Substitutions in a minibinder against nicotinamide-nucleotide amidase

The target was a bacterial nicotinamide-nucleotide amidase.

Target sequence: MNENEMLVRVLAQKKMTISCAESCTGGMVAAAITDVAGSSEVFKRSFVTYCDEAKHEMLGVDQDILDNYTAVSPQCAEAMARGCAKNAGADVAVSVTGIAGPGGGTEDTPVGCVYIGFYVNGMAVTERHLFDGDRRQVRRQAAERAIHGMLGLLQ

Starting binder sequence: SKKGKEMIYATMPMKSLSKKEQKEIKQELLDFLKDNFDDYRDYSVDVKFENGEAVVVIISKKDIANEDFSAIIRAIAKILHRYKRRQE

Structure prediction before any mutation:
């Protein structure tokens, strides 16, 4: 059984719903969840917030966070996850924001730098990852880690 | 080894968290790392209370394996929920 199937099964067993807020993965986390038959029981809606304005307007990410820390930051990933859960009415949420490349990297946030946020039971937690590979590989690894990380937190 | 650092940044709303409690949580997390990871010295732990939230930052000099991320995050959750419940 792959991890997206396990995630849907665990959520259904716990009677919980999940949402996700995606930037660089562009809907890949949502697609992995909805690839599972019966996922509609646990997944109702999600957000693709591909620019700063969308993060603010759709998820309520504070403008001060975007101005002071940028979208590629643990503060932004945390706010995206919390806003995602709130605005989706979901029990848990995952957020993804980062630099898939090939451009857009800096010394502090190089290409492959991705923050993945999790909101579970009142706690928000963000992981900073430096994924190797090209744009497609970075996005795939980020989506896979999002699923794996949430599954790990629910077990 | 690699460019930049991998990290875990966790927050949980709380009514309060004293300096003593912050040090206790830090020590509990350091003990958890020591008990579960041979490379525990590659981790640093910081615990603060800011803006009504407990804030935990764990940084690693090395790549953190997927299973290790999950184990550390579960430990943070367990510890922070215990301190939050003391206030309820």
């Amino acid at each position: 059984m792959n991890e997206n199937e396990m995630l849907v099964r665990v959520l259904a067993q716990k009677k919980m719903t999940i949402s996700c807020a995606e930037s660089c993965t562009g809907g890949m986390v949502a697609a992995a969840i909805t690839d599972v038959a019966g996922s509609s029981e646990v997944f109702k809606r999600s957000f693709v917030t591909y620019c700063d304005e969308a993060k603010h307007e759709m998820l309520g990410v504070d403008q001060d966070i975007l101005d002071n820390y940028t979208a590629v930051s643990p503060q932004c990933a945390e706010a995206m996850a919390r806003g995602c859960a709130k605005n989706a009415g979901a029990d848990v949420a995952v957020s993804v924001t980062g630099i898939a490349g090939p451009g857009g990297g800096t010394e502090d946030t190089p290409v492959g730098c991705v923050y993945i946020g999790f909101y579970v039971n009142g706690m928000a937690v963000t992981e900073r990852h430096l994924f190797d590979g090209d744009r497609r590989q970075v996005r795939r690894q980020a989506a896979e880690r999002a699923i794996h990380g949430m599954l790990g937190l629910l077990q | 080894s690699k460019k930049g650092k991998e990290m875990i940044y966790a927050t949980m709303p709380m009514k309060s968290l004293s300096k003593k409690e912050q040090k206790e949580i830090k020590q509990e997390l350091l003990d958890f790392l020591k008990d579960n990871f041979d490379d525990y010295r590659d981790y640093s732990v910081d615990v603060k209370f800011e803006n009504g939230e407990a804030v935990v930052v764990i940084i690693s000099k090395k790549d953190i394996a997927n299973e290790d991320f999950s184990a550390i995050i579960r430990a943070i959750a367990k510890i922070l929920h215990r301190y939050k419940r003391r206030q309820e």

All structures and outcomes described here were predicted by computation, and none rests on a measurement.

The first variant changed the starting binder by G to N at position 4 and K to T at position 5. Predicted binding was essentially unchanged. In this loop, position 4 only grazed the target in either form. Position 5 hydrogen-bonded to target R128 through its backbone, which threonine could do as well as lysine. The starting sequence remained the working design.

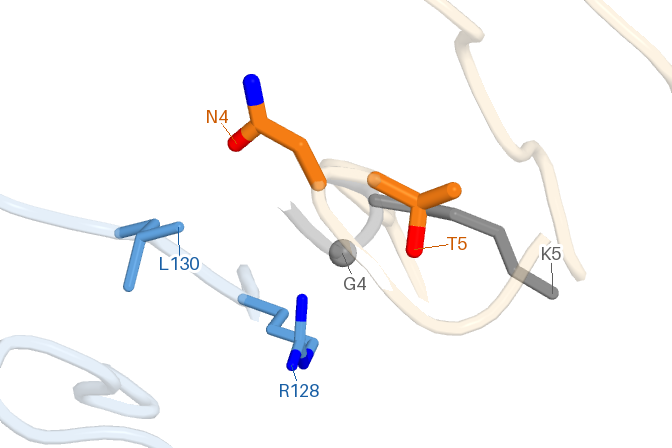
G to N at position 4 and K to T at position 5, with old side chains gray, new ones orange, and target R128 and L130 blue. The close-ups each come from a single predicted structure, whose polar contacts are dashed; some don't hold up in repeat predictions, and the text doesn't count them.

Combining K to M at position 3 with A to V at position 77 left the ranking about level, and neither was kept. Binder M3 brushed target D108 and R128, where the lysine had made no lasting contact. On the binder's second helix, V77 rested against target M123 just as alanine had, so the extra bulk found no new partner.

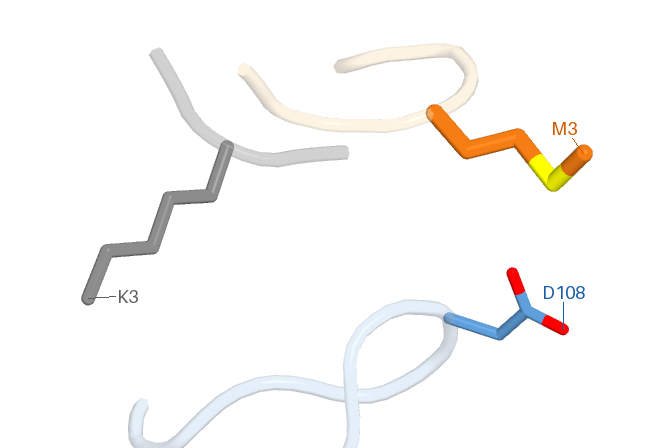
K to M at position 3 near target D108, with the old binder superimposed on the new pose.

With K to L at position 2, predicted binding was improved. The lysine in this loop had no stable partner, whereas leucine lay against target R128 and hydrogen-bonded to it through the backbone. Nearby, binder S1 gained a hydrogen bond to target D108, and binder K3 a salt bridge to target E107, although the second helix lost some contacts. Replacing a positive side chain with a nonpolar one plausibly let the loop settle beside the arginine. This variant became the working design.

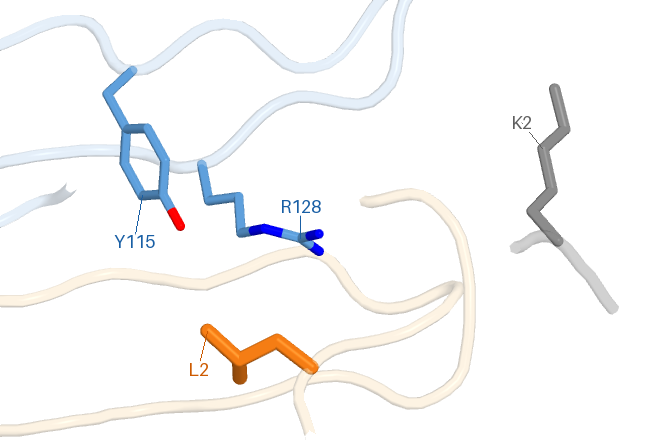
K to L at position 2 beside target Y115 and R128, with the old binder superimposed on the new pose.

A variant carrying I to H at position 73 and R to D at position 74 ranked lower than the working design. On the second helix, H73 kept isoleucine's contacts with target V125 and L153, reached F118 and hydrogen-bonded to E127. Binder D74, however, lost arginine's hydrogen bond to the backbone of target G152. That loss may have outweighed the gains, but neither substitution was tried alone.

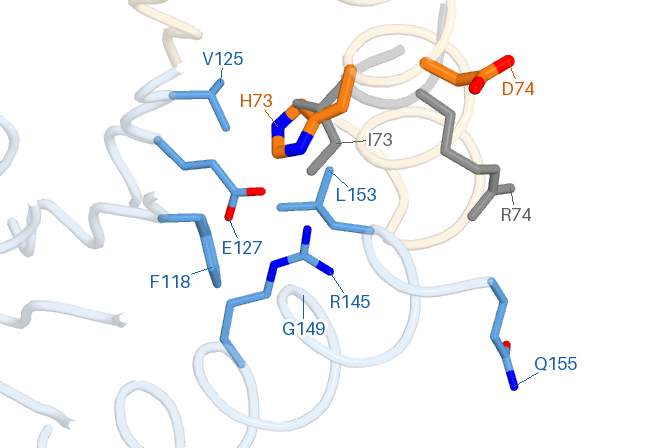
I to H at position 73 and R to D at position 74, with target F118, V125, E127 and L153.

Substituting K to M at position 5 reduced predicted binding. The backbone hydrogen bond to target R128 survived. Binder E6 stopped leaning on that arginine, while the second helix gained contacts with target R145 and E127. These mixed changes offered no clear explanation.

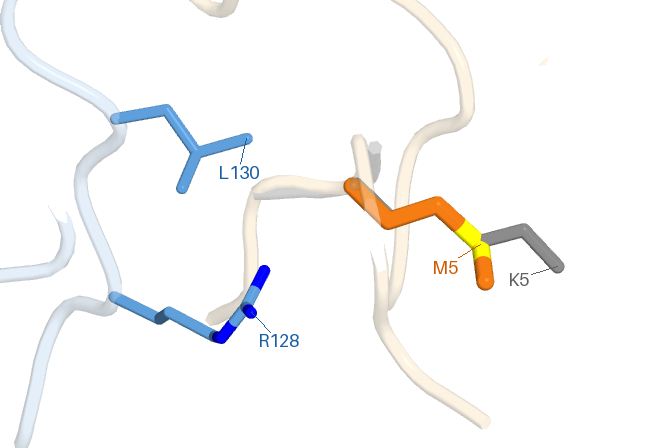
K to M at position 5, shown with target R128 and L130.

E to Q at position 6 together with H to L at position 81 underperformed in silico. On the binder's first strand, E6 had lain against target R128 and H129 and hydrogen-bonded to the backbone of L130; glutamine made only glancing contact. On the second helix, leucine gave up histidine's packing and hydrogen bond with target N121. Both positions lost a polar interaction, and either could have been responsible.

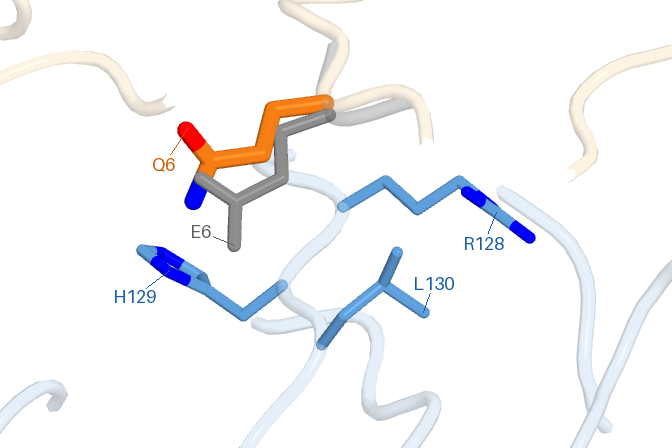
E to Q at position 6 beside target R128, H129 and L130.

Predicted affinity was far lower with E to M at position 6 and I to K at position 76. Binder M6 still touched target H129 but could not replace glutamate's hydrogen bond to the backbone of target L130. Binder I76, on the second helix, had only skimmed target M123, and lysine found no steady partner there. So small a change at the interface suggested that the charge might have disturbed the binder's own packing, though the pairing left this unproven.

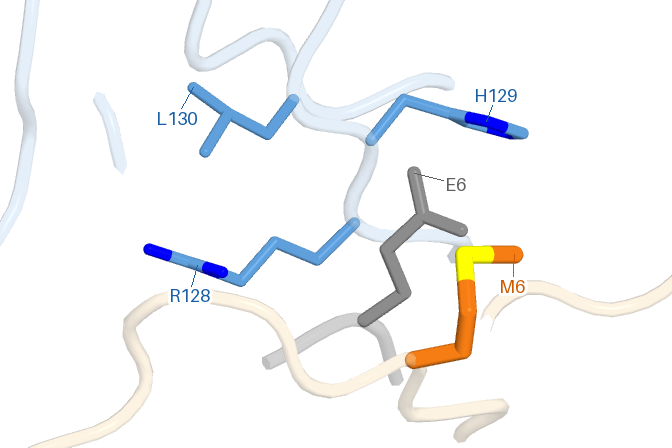
E to M at position 6, with target R128, H129 and L130.

The next variant, S to N at position 70 and I to K at position 73, outperformed the working design in silico. Both positions lay on the second helix. Where serine had scarcely reached the target, asparagine hydrogen-bonded to target R145 and H148 and sat against G152. Lysine preserved the contacts with target V125 and L153, and added a salt bridge to E127 and a hydrogen bond to the backbone of G149, despite the like charge of R145 nearby. A hydrocarbon stem with a charged tip appeared to suit this partly nonpolar, partly acidic site. Both substitutions were carried forward.

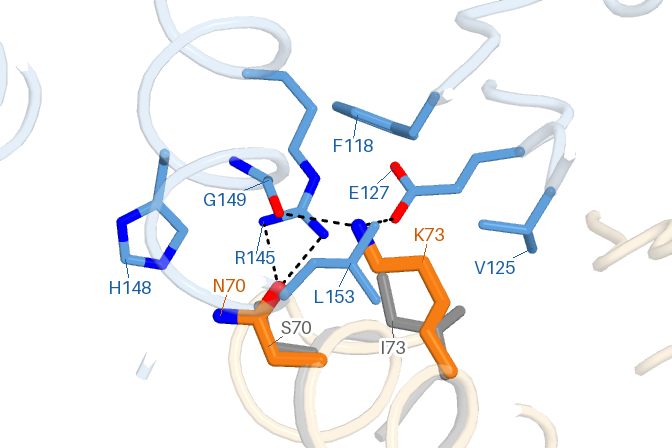
S to N at position 70 and I to K at position 73 among target V125, E127, R145, H148, G149 and L153.

Against this new working design, N to M at position 70 ranked lower. Methionine spread over target G149, G152 and L153 but gave up the hydrogen bonds to R145 and H148, and binder N66 lost its packing on those two residues. Added nonpolar contact apparently did not repay the lost polar bonds.

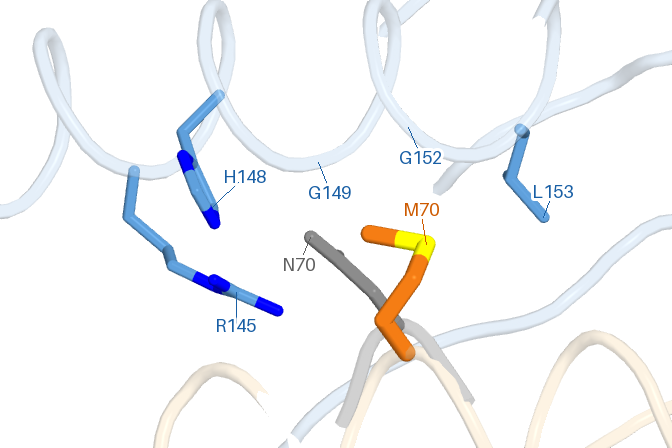
N to M at position 70 facing target R145, H148, G149, G152 and L153.

When A to L at position 10 accompanied N to M at position 70, predicted binding was greatly reduced. Methionine made the same trade as before. Leucine, on the first strand, reached target M123 as well as V125, but neighboring binder T11 lost its backbone hydrogen bond to target R82. The drop was larger than with methionine alone, suggesting that bulk at position 10 carried its own cost.

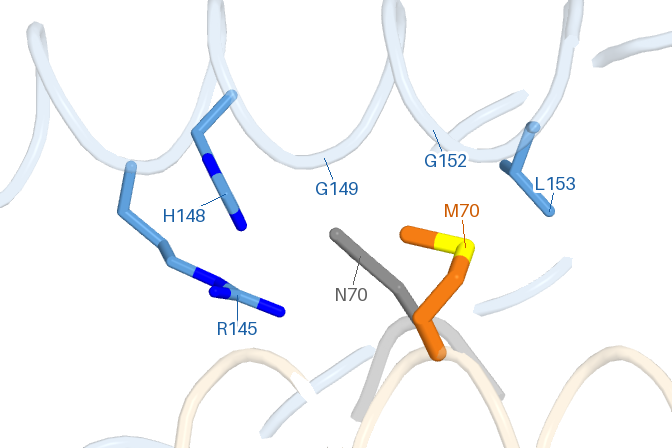
N to M at position 70 in the paired variant, with target R145, H148, G152 and L153.

Y to R at position 9 combined with K to P at position 73 gave lower predicted affinity. Binder R9 retained tyrosine's contact with target P74 and its backbone pairing with target T126. Proline touched only target V125, losing lysine's salt bridge and hydrogen bond, and binder S1 and L2 also lost their contacts. Because proline lacks the backbone NH that a helix uses, it was the likelier cause, though it was not isolated.

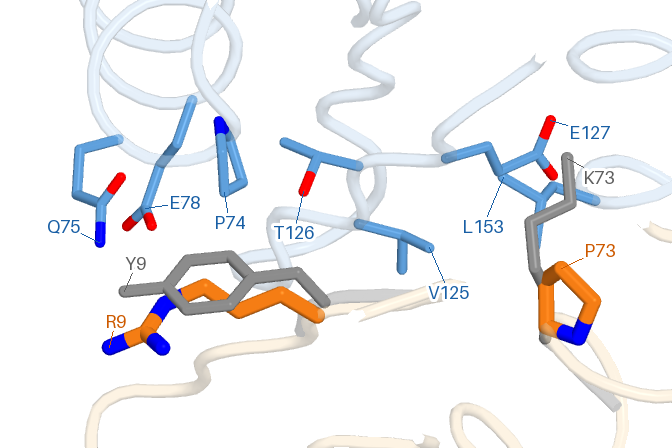
Y to R at position 9 and K to P at position 73, with target P74, V125, T126, E127 and L153.

The single substitution M to F at position 7 underperformed in silico. This first-strand residue kept its packing on target P74 and R128 and its backbone pairing with R128, and the ring added target Y115. However, binder L2 and E6 no longer lay against target R128, and binder S1 lost its bond to target D108. The rigid ring may have crowded an arrangement that flexible methionine allowed.

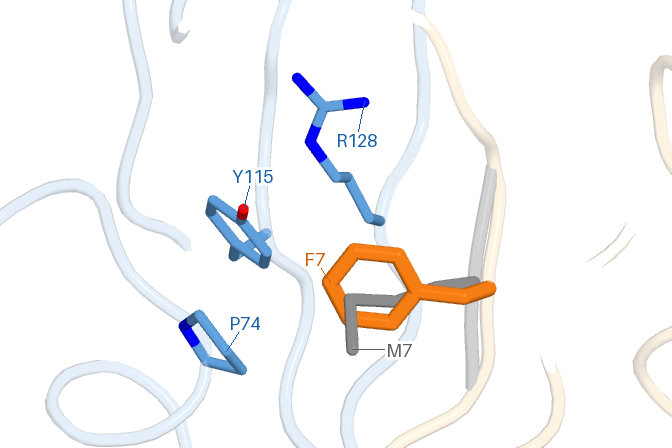
M to F at position 7 among target P74, Y115 and R128.

Predicted binding was reduced by N to I at position 66 with R to F at position 74, both on the second helix. Isoleucine met target R145 and H148 as asparagine had. Phenylalanine, whose side chain has no hydrogen-bond donor, lost the bond to the backbone of target G152 and merely grazed Q155. This again hinted that binder R74 mattered, but again a second substitution clouded the comparison.

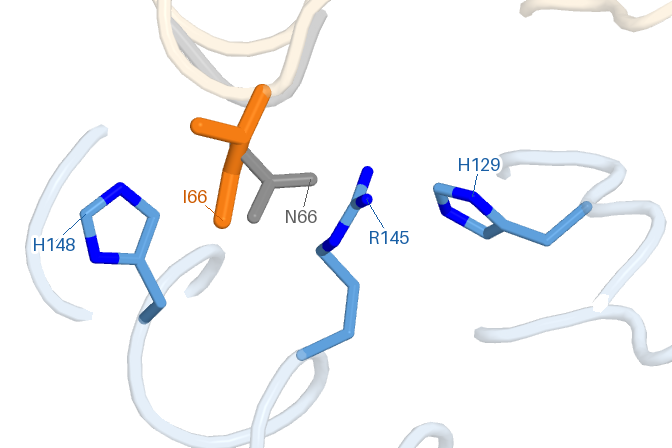
N to I at position 66 near target H129, R145 and H148.

Y to H at position 9 left predicted affinity about the same and was not adopted. Histidine lay against target P74 and maintained the backbone hydrogen bond with target T126. Strand pairing uses main-chain atoms, which probably helped a smaller ring serve equally well.

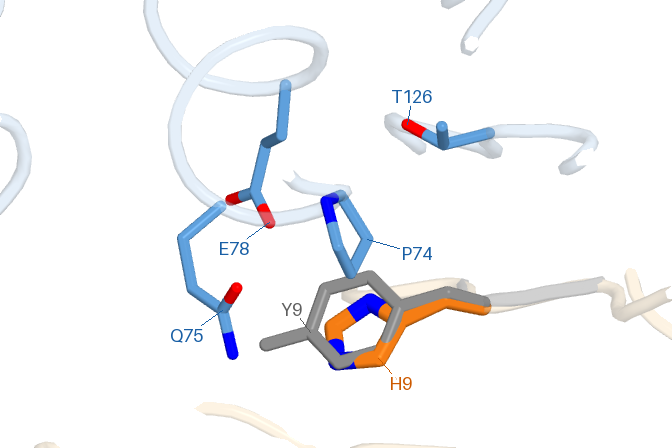
Y to H at position 9, with target P74, Q75, E78 and T126.

After E to R at position 6, predicted binding was effectively unchanged, and glutamate stayed in the working design. Arginine lay against target L130, replacing glutamate's hydrogen bond to that residue and its packing on target R128 and H129. Tolerance of a charge reversal suggested that those particular contacts were dispensable.

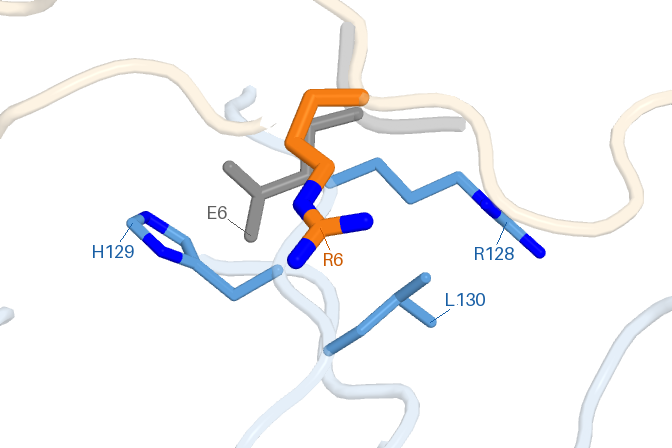
E to R at position 6 alongside target R128, H129 and L130.

The variant with K to F at position 73 ranked far lower. The ring covered target M123, V125 and L153, but the salt bridge to E127 and the hydrogen bond to G149 disappeared. Binder K3 and E6 also lost contacts, while binder Y9 and P13 gained some. This single substitution supported the inference that lysine's charged tip mattered, although a poor fit of the bulky ring could have contributed.

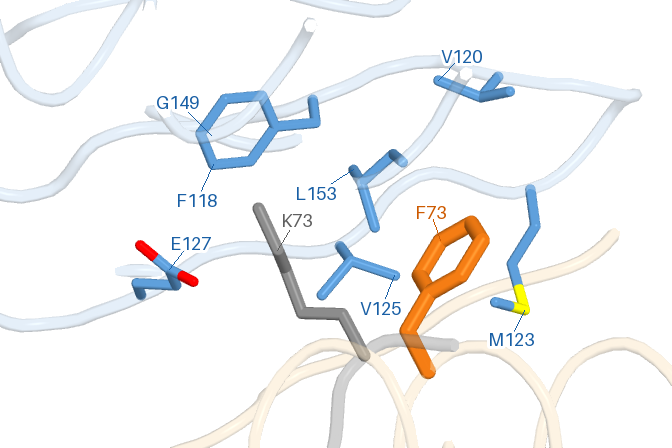
K to F at position 73 among target M123, V125, E127, G149 and L153.

Predicted affinity was lower for A to I at position 10. Like leucine, isoleucine added target M123 to alanine's contact with V125, and binder T11 again lost its backbone hydrogen bond to target R82. Binder H81 also came away from target N121. A larger side chain here seemed to push neighboring parts of the interface apart.

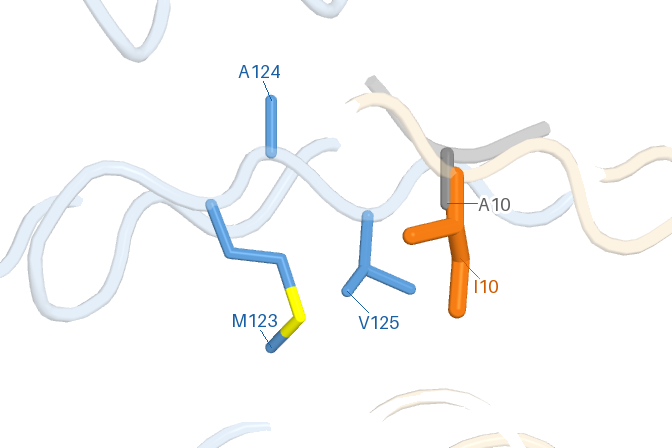
A to I at position 10 opposite target M123, A124 and V125.

K to M at position 5 with E to D at position 6 ranked about level with the working design and was not kept. Binder M5 retained the backbone bond to target R128. The shorter aspartate only skimmed target R128, H129 and L130, losing glutamate's hydrogen bond, while binder H81 gained one to target N121. The contacts did not explain why methionine was tolerated here after faring worse alone in an earlier working design.

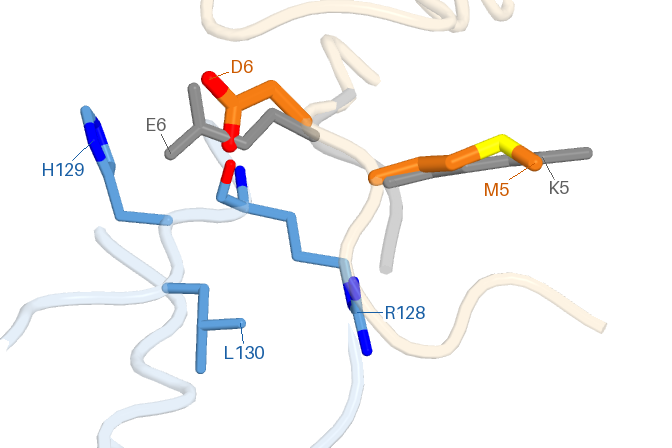
K to M at position 5 and E to D at position 6, with target R128, H129 and L130.

The best design overall carried K to L at position 2, S to N at position 70 and I to K at position 73. It ranked far higher than the start, and its interface was predicted with confidence.

Final binder sequence: SLKGKEMIYATMPMKSLSKKEQKEIKQELLDFLKDNFDDYRDYSVDVKFENGEAVVVIISKKDIANEDFNAIKRAIAKILHRYKRRQE

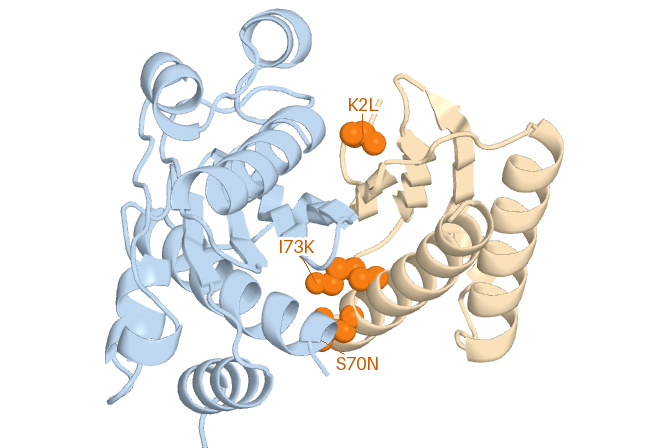
The whole final complex, with the target pale blue, the binder pale orange and the side chains that differ from the start as orange spheres.

The predictions favored a binder whose first strand paired, through the backbone at positions 7, 9 and 11, with target R128, T126 and A124. Along that strand they preferred flexible methionine to phenylalanine at position 7, and small alanine to bulkier residues at position 10. Position 9 accepted tyrosine or histidine, and position 6 either charge. In the preceding loop, they favored nonpolar leucine at position 2, against target R128.

On the second helix, the predictions favored side chains that met the target's polar groups: asparagine at position 70 for target R145 and H148, and lysine at position 73 to cross target V125 and L153 and reach E127. Binder R74, I76 and H81 looked worth retaining, though only on the evidence of paired substitutions. The changes to avoid were extra bulk at positions 7 and 10 and purely nonpolar side chains at positions 70 and 73, even when they added packing in the modelled complex.